# Substitutions in a minibinder against cyclin-dependent kinase 5 activator

Target, cyclin-dependent kinase 5 activator from Rhabditida: MLRPRSIRDDNANDDLSPGDQQENVISEKRGTKKTIIQASTSELLRGLGIFISKNCDVSDFDPAHLVTWLRSVDRSLLLQGWQDIAFINPANLVFIFLLVRDVLPDERHLIHSLEELHAWILSCLYVSYSYMGNEISYPLKPFLIGNDRNVFWNRCVSMVTSHSRKMLLLNSSSTFFTEVFTDLKHCSNPS

Starting minibinder, 63 residues: NYVKRELKEIRKEAEEVADSGKNSKKKLKELLGESIEKFAKAGKLDKEVLKELFDIVGEFSRR

Predicted structure:
Amino acid sequence: MLRPRSIRDDNANDDLSPGDQQENVISEKRGTKKTIIQASTSELLRGLGIFISKNCDVSDFDPAHLVTWLRSVDRSLLLQGWQDIAFINPANLVFIFLLVRDVLPDERHLIHSLEELHAWILSCLYVSYSYMGNEISYPLKPFLIGNDRNVFWNRCVSMVTSHSRKMLLLNSSSTFFTEVFTDLKHCSNPS
Amino acid sequence: NYVKRELKEIRKEAEEVADSGKNSKKKLKELLGESIEKFAKAGKLDKEVLKELFDIVGEFSRR
Repeated sequence: MLRPRSIRDDNANDDLSPGDQQENVISEKRGTKKTIIQASTSELLRGLGIFISKNCDVSDFDPAHLVTWLRSVDRSLLLQGWQDIAFINPANLVFIFLLVRDVLPDERHLIHSLEELHAWILSCLYVSYSYMGNEISYPLKPFLIGNDRNVFWNRCVSMVTSHSRKMLLLNSSSTFFTEVFTDLKHCSNPS
Repeated sequence: NYVKRELKEIRKEAEEVADSGKNSKKKLKELLGESIEKFAKAGKLDKEVLKELFDIVGEFSRR
């Protein structure tokens, strides 16, 4: 819940310089030897931004938009005391990616502008906070574009109805978490 | 009235989990996810139910 799955006691990264946090995930290799897969917050943010660029019909989207959108909410909720530490970190980015990966194709017919994309990403983010953050229910205002709460909740319903089992599995299976982590890391290497 | 009955049961369970004190936030997150799945499988998950689930379970997580 509060801790990354792959790290137990040496989570002293709270004192890291203002650069990136790192995440290490143990991946099972052939035989008995395990492999450590590493990615920073910056690397995973880049991967998510690239993924969105390739998987929606919003031509004026720039990966920098994603960073701004996520960091704005993160700062607001951290300052208001809804989180003890920054929410935007590698483990939580994996959860966000799990939702975004399926929402973009599922809702392609509803996502035609930067504003619509922004709103869907913020709804994915709200659900991610509820499943991964310190609290379950959060103030809605940081997650709204405009003031239409009905549309916000309809987006949340759509995604959780289709993907609730996967979200539970991500939190209960280190193997599944590692698979999604690896997929996101690979998005940062566009080839 | 399936929805009302289920929401009442979920509220009781959330209260019991919160009163237990042990890993209550983790258990409340599990309750939220299983409740969402239950309503989704029953075809009864709409925006009012989802909002109510967050409100109910969130109330007890802040205690």

The site comprised a largely hydrophobic helical surface, including target Y126, Y131, W153, V157 and V160, and an adjacent loop running from G133 to S137. The binder faced it with helices 2 and 3. All structures and binding outcomes were predicted in silico rather than measured. Each mutant was compared with the reference, the best design up to that point.

## R62N

Binder R62, at the end of helix 3, hydrogen-bonded to the backbone of target S137. With R62N, the predicted grip on the target loosened greatly. Asparagine lost that bond and only grazed target E135, probably because it was too short to reach the loop backbone. The starting design remained the reference.

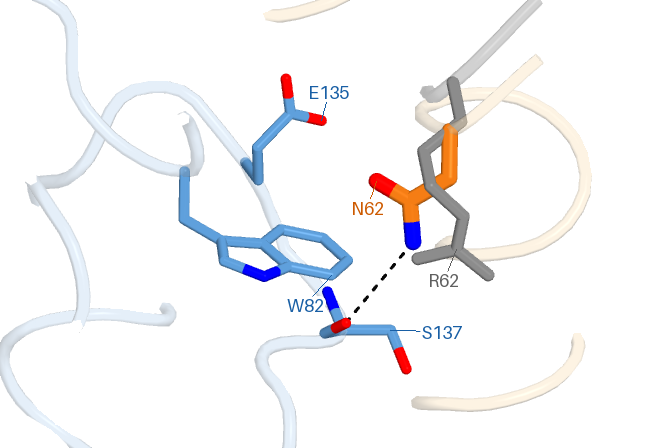
R62N beside target W82, E135 and S137, with the old side chain gray, the new one orange and target residues blue. Dashes in these pictures mark polar contacts in a single prediction; the text goes by what most predictions agree on, which may be fewer bonds.

## L50W

Binder L50, in helix 3, lay against target W153, C156, V157 and V160. With L50W installed, the design was predicted to be a far inferior binder. Tryptophan retained only W153 and V160, while binder I36 lost target Y131 and V160, and binder F54 lost target Y126. Despite some gains elsewhere, the bulky ring appeared to displace its neighbours from the surface.

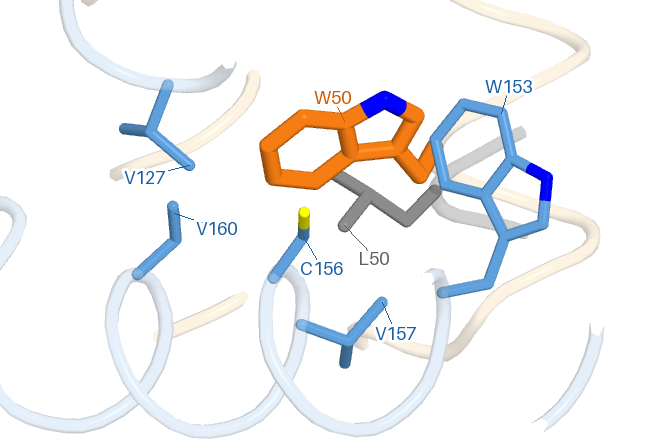
L50W among target V127, W153, C156, V157 and V160.

## K47E

Binder K47, at the start of helix 3, rested on target N150 and W153. The computed call for K47E was much weaker binding than the reference. Glutamate kept W153 and lost N150. A negative charge may have been unwelcome here, but the small change in contacts did not explain so large a loss.

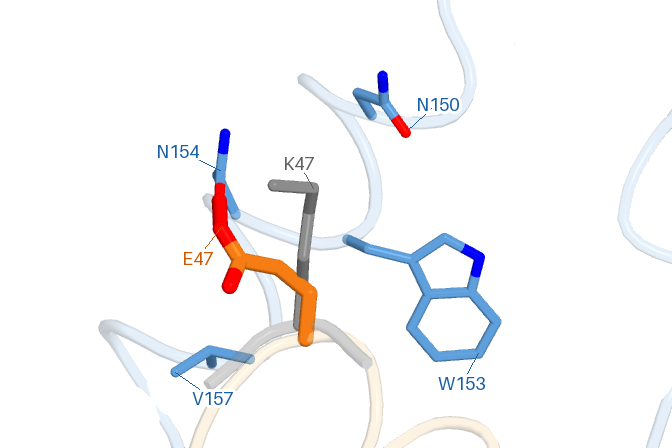
K47E near target N150, W153, N154 and V157.

## L32F

Binder L32, in helix 2, made only marginal contact with target I136. The main finding for L32F was that it strengthened the predicted interaction. Phenylalanine packed against target S130, Y131 and I136, and binder F54 gained contact with I136 and a backbone hydrogen bond to target S137. The larger ring probably filled space that leucine had left empty. This mutant became the reference.

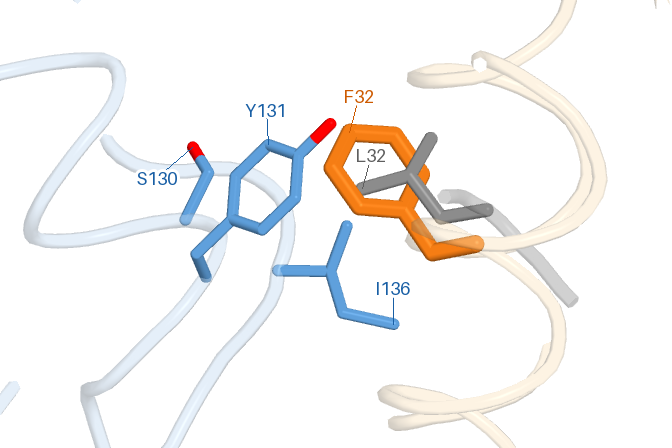
L32F with target S130, Y131 and I136.

## E34D

Binder E34, in helix 2, brushed target L168. The predicted outcome of E34D was a large loss of affinity. Aspartate made the same faint contact, but the backbone hydrogen bond between binder F54 and target S137 disappeared. Local contacts offered no explanation, although aspartate's lower helix propensity may have contributed.

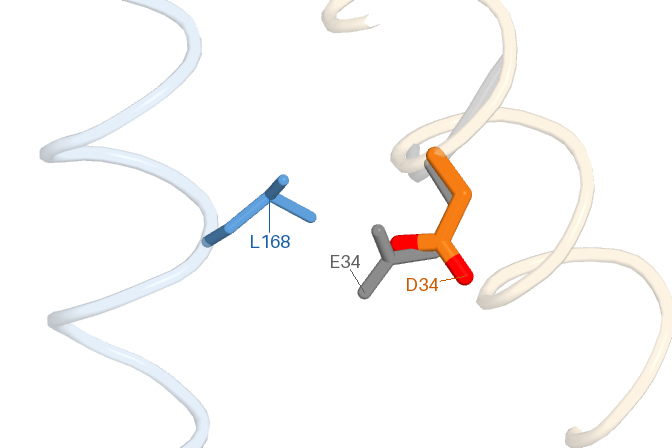
E34D beside target L168.

## I36W

Binder I36, in helix 2, sat against target Y131 and V160. The modelled grip of the I36W mutant slackened sharply. No reliable bound arrangement emerged, so its contacts could not be assigned. Tryptophan was probably too large for the space that isoleucine occupied between the helices.

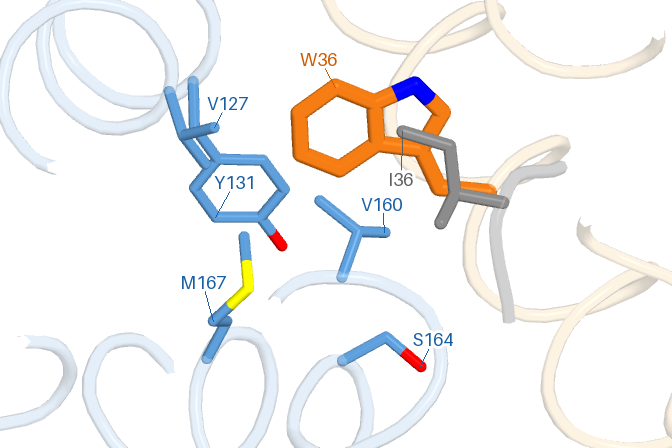
I36W with target V127, Y131, V160, S164 and M167.

## K47P

In the L32F reference, binder K47 hydrogen-bonded to target N150 and leaned on W153. With K47P in place, the design was expected to be a superior binder. Proline packed against target V157; elsewhere, binder S61 gained a hydrogen bond to target E135, and binder L45 drew back from target T161. Proline is often accommodated in the first turn of a helix, and here it may have stiffened the backbone while offering a nonpolar surface that glutamate lacked. Neither the positive charge nor the N150 contact therefore seemed essential. K47P was carried forward.

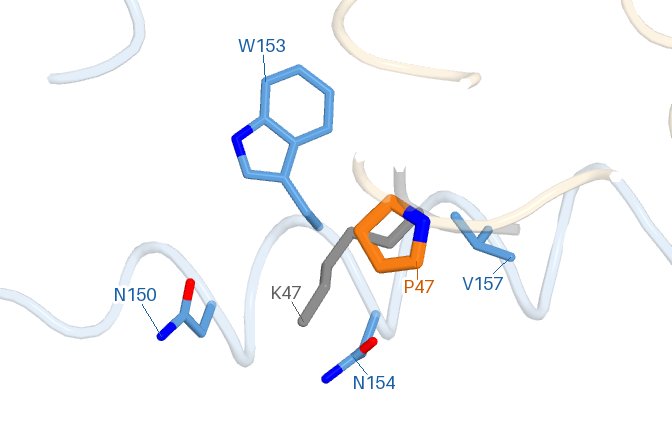
K47P near target N150, W153, N154 and V157.

## G33A

Binder G33, in helix 2, lay just within reach of target Y131, S164 and L168. For G33A, the computed call was markedly weakened binding. The added methyl group met Y131, but binder K29 lost its hydrogen bond to the target Y129 backbone, binder F32 lost target S130, and binder S61 lost its bond to target E135. Glycine probably allowed a close approach that even alanine obstructed.

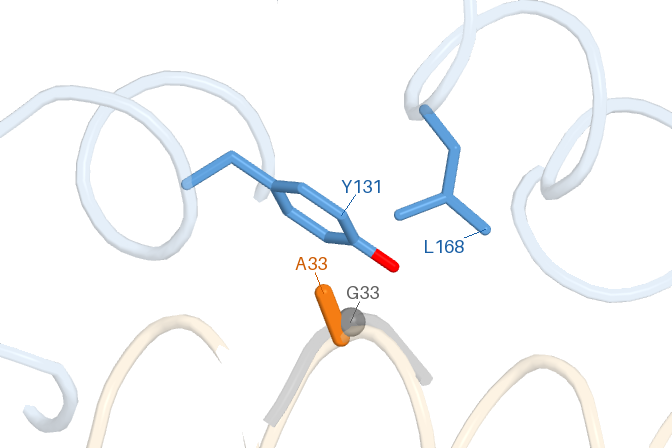
G33A beside target Y131 and L168.

## K29R

Binder K29, in helix 2, hydrogen-bonded to the backbone of target Y129, S130, G133 and E135, and packed against S130, Y131 and I136. The key point about K29R was that it greatly weakened the predicted interaction. Arginine lost the Y129 bond and the S130 packing, and binder F32 and F54 also shed contacts, although binder P47 reached target N154. Positive charge alone seemed insufficient: lysine's compact ammonium group likely fitted among the backbone carbonyls better than a broad, flat guanidinium.

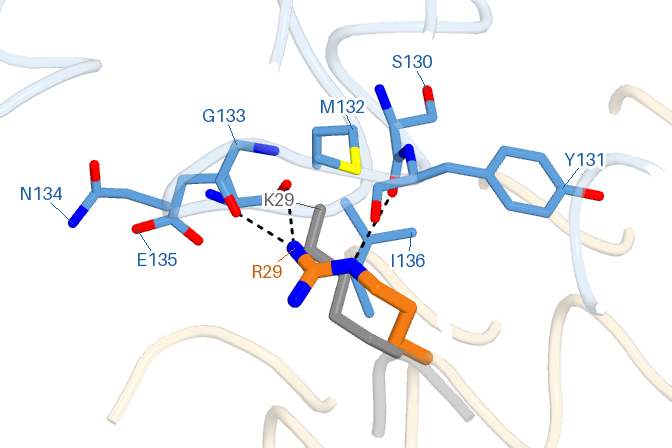
K29R with target S130, Y131, M132, G133, N134, E135 and I136.

## R62W

Binder R62 now rested against target W82. The predicted outcome of R62W was a loss of affinity. Tryptophan contacted target R3 and W82, but neighbouring binder S61 lost its hold on target E135 and I136. Together with R62N, this suggested that a long, flexible, positive side chain best suited this position near the acidic E135.

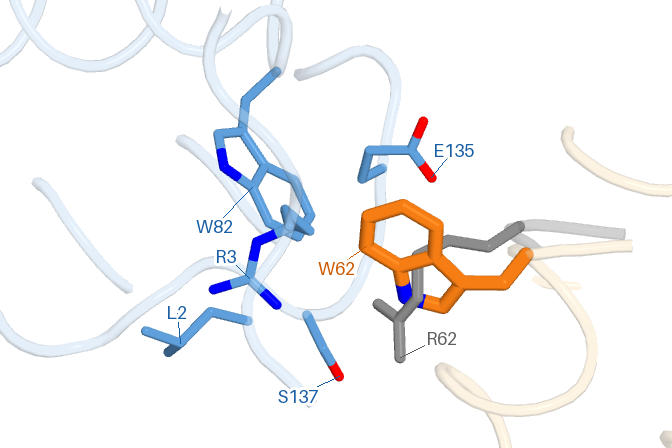
R62W among target L2, R3, W82, E135 and S137.

## F54L

Binder F54, in helix 3, contacted target Y126, S130, I136, S137 and W153, with a backbone hydrogen bond to S137. The predicted grip of the F54L mutant tightened. Leucine kept the packing except at S130 and lost the hydrogen bond, while binder S61 lost target I136. These contacts did not explain the gain, though a smaller hydrophobic side chain may have fitted with less strain. The reference became L32F+K47P+F54L.

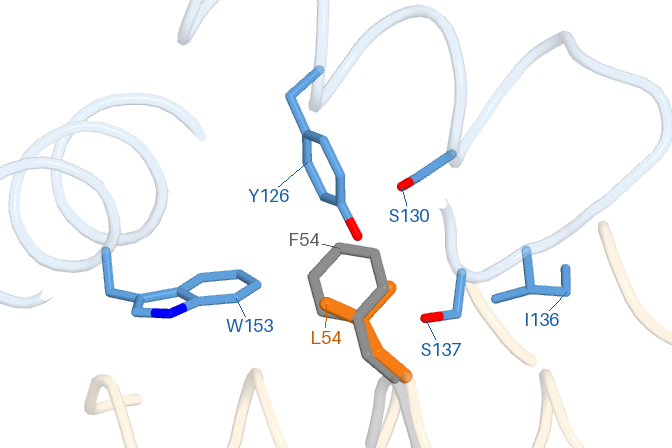
F54L among target Y126, S130, I136, S137 and W153.

## L45I

Binder L45, in the loop between helices 2 and 3, skimmed target V157, V160 and T161. With L45I installed, the design was predicted to be a roughly equivalent binder. Isoleucine packed against V157, and binder E37 gained a salt bridge with target R165. These contacts were perhaps too peripheral to matter, and the substitution was not retained.

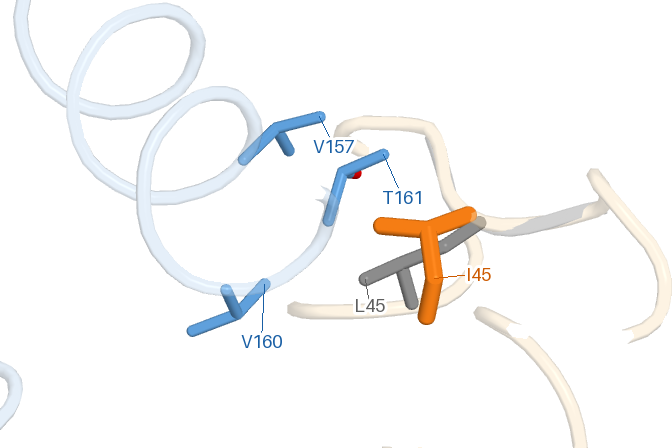
L45I near target V157, V160 and T161.

## L45V

L45V shortened the same binder residue at the margin of target V157, V160 and T161. The computed binding call was essentially unchanged from the reference. Valine also settled against V157, while binder R62 lost target W82. Closer packing from this loop again seemed to add little, and leucine stayed.

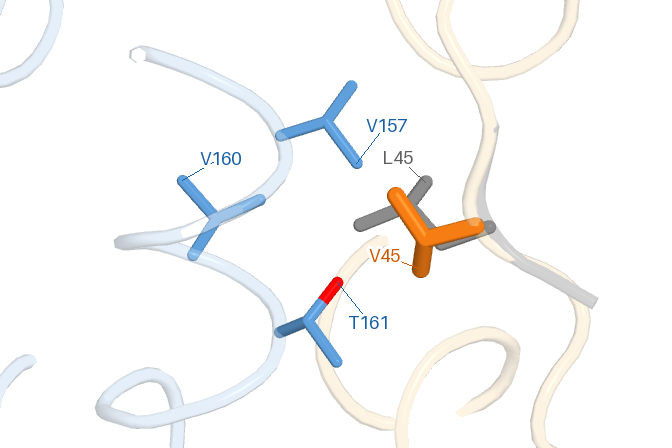
L45V near target V157, V160 and T161.

## L45M

L45M put an unbranched side chain where binder L45 lightly met target V157, V160 and T161. The finding was that it left the predicted interaction about as it was. Methionine made the same glancing contacts, suggesting that this position discriminated little among medium-sized hydrophobic residues. The reference was kept.

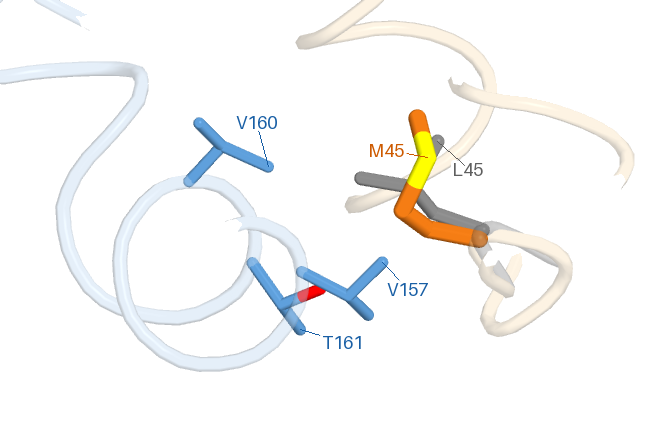
L45M near target V157, V160 and T161.

## D46M

Binder D46, in the same loop, scarcely reached target V157. The predicted outcome of D46M was no appreciable change in affinity. Methionine remained at the fringe of V157, probably too far outside the interface for its hydrophobicity to help. It was not carried forward.

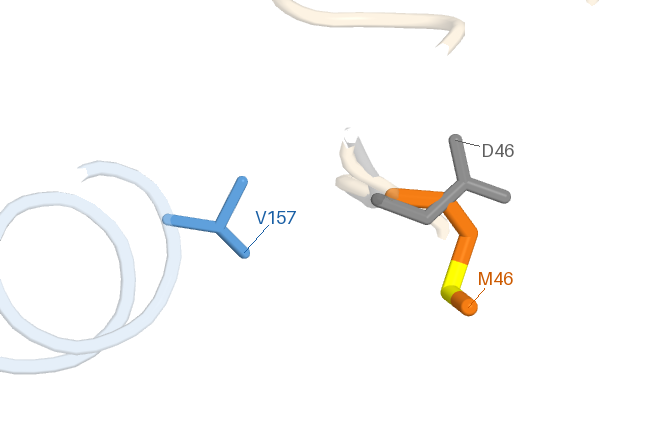
D46M beside target V157.

## K29E

Binder K29 still hydrogen-bonded to the backbone of target Y129, S130, G133 and E135, and lay against Y131, G133 and I136. With K29E, the predicted grip loosened severely, and the binder could not be placed with confidence. A carboxylate cannot donate hydrogen bonds to backbone carbonyls, and it was probably repelled by them and by target E135.

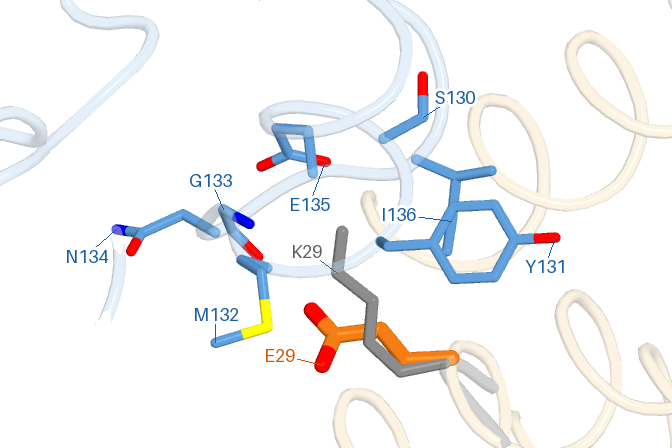
K29E laid onto the earlier design's pose, with target S130, Y131, M132, G133, N134, E135 and I136.

## Final design and target preferences

The best design was L32F+K47P+F54L. It had a confidently modelled interface and was predicted to bind far better than the starting design.

Final sequence: NYVKRELKEIRKEAEEVADSGKNSKKKLKELFGESIEKFAKAGKLDPEVLKELLDIVGEFSRR

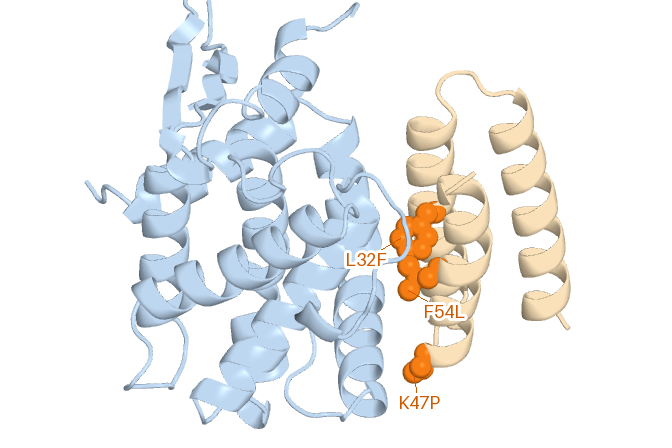
The final complex, with the target pale blue, the binder pale orange and the side chains of L32F+K47P+F54L as orange spheres.

The predictions favored a polar anchor flanked by closely fitted hydrophobic residues. The anchor was lysine at binder position 29, bonded to the target backbone between Y129 and E135. Along helix 2, the preferred residues were an aromatic F32 against target Y131 and I136, glycine at 33, glutamate at 34 and a moderately sized I36 against target V160. Along helix 3, they were proline at 47 and leucines at 50 and 54, covering the surface around target W153, and arginine at 62, which formed a salt bridge with target E135 in the final model.

Binder loop positions 45 and 46 tolerated the substitutions tried but offered no predicted gain. The changes to avoid, on these predictions, were tryptophan at 36, 50 or 62, asparagine at 62, glutamate at 29 or 47, and the seemingly conservative K29R, G33A and E34D.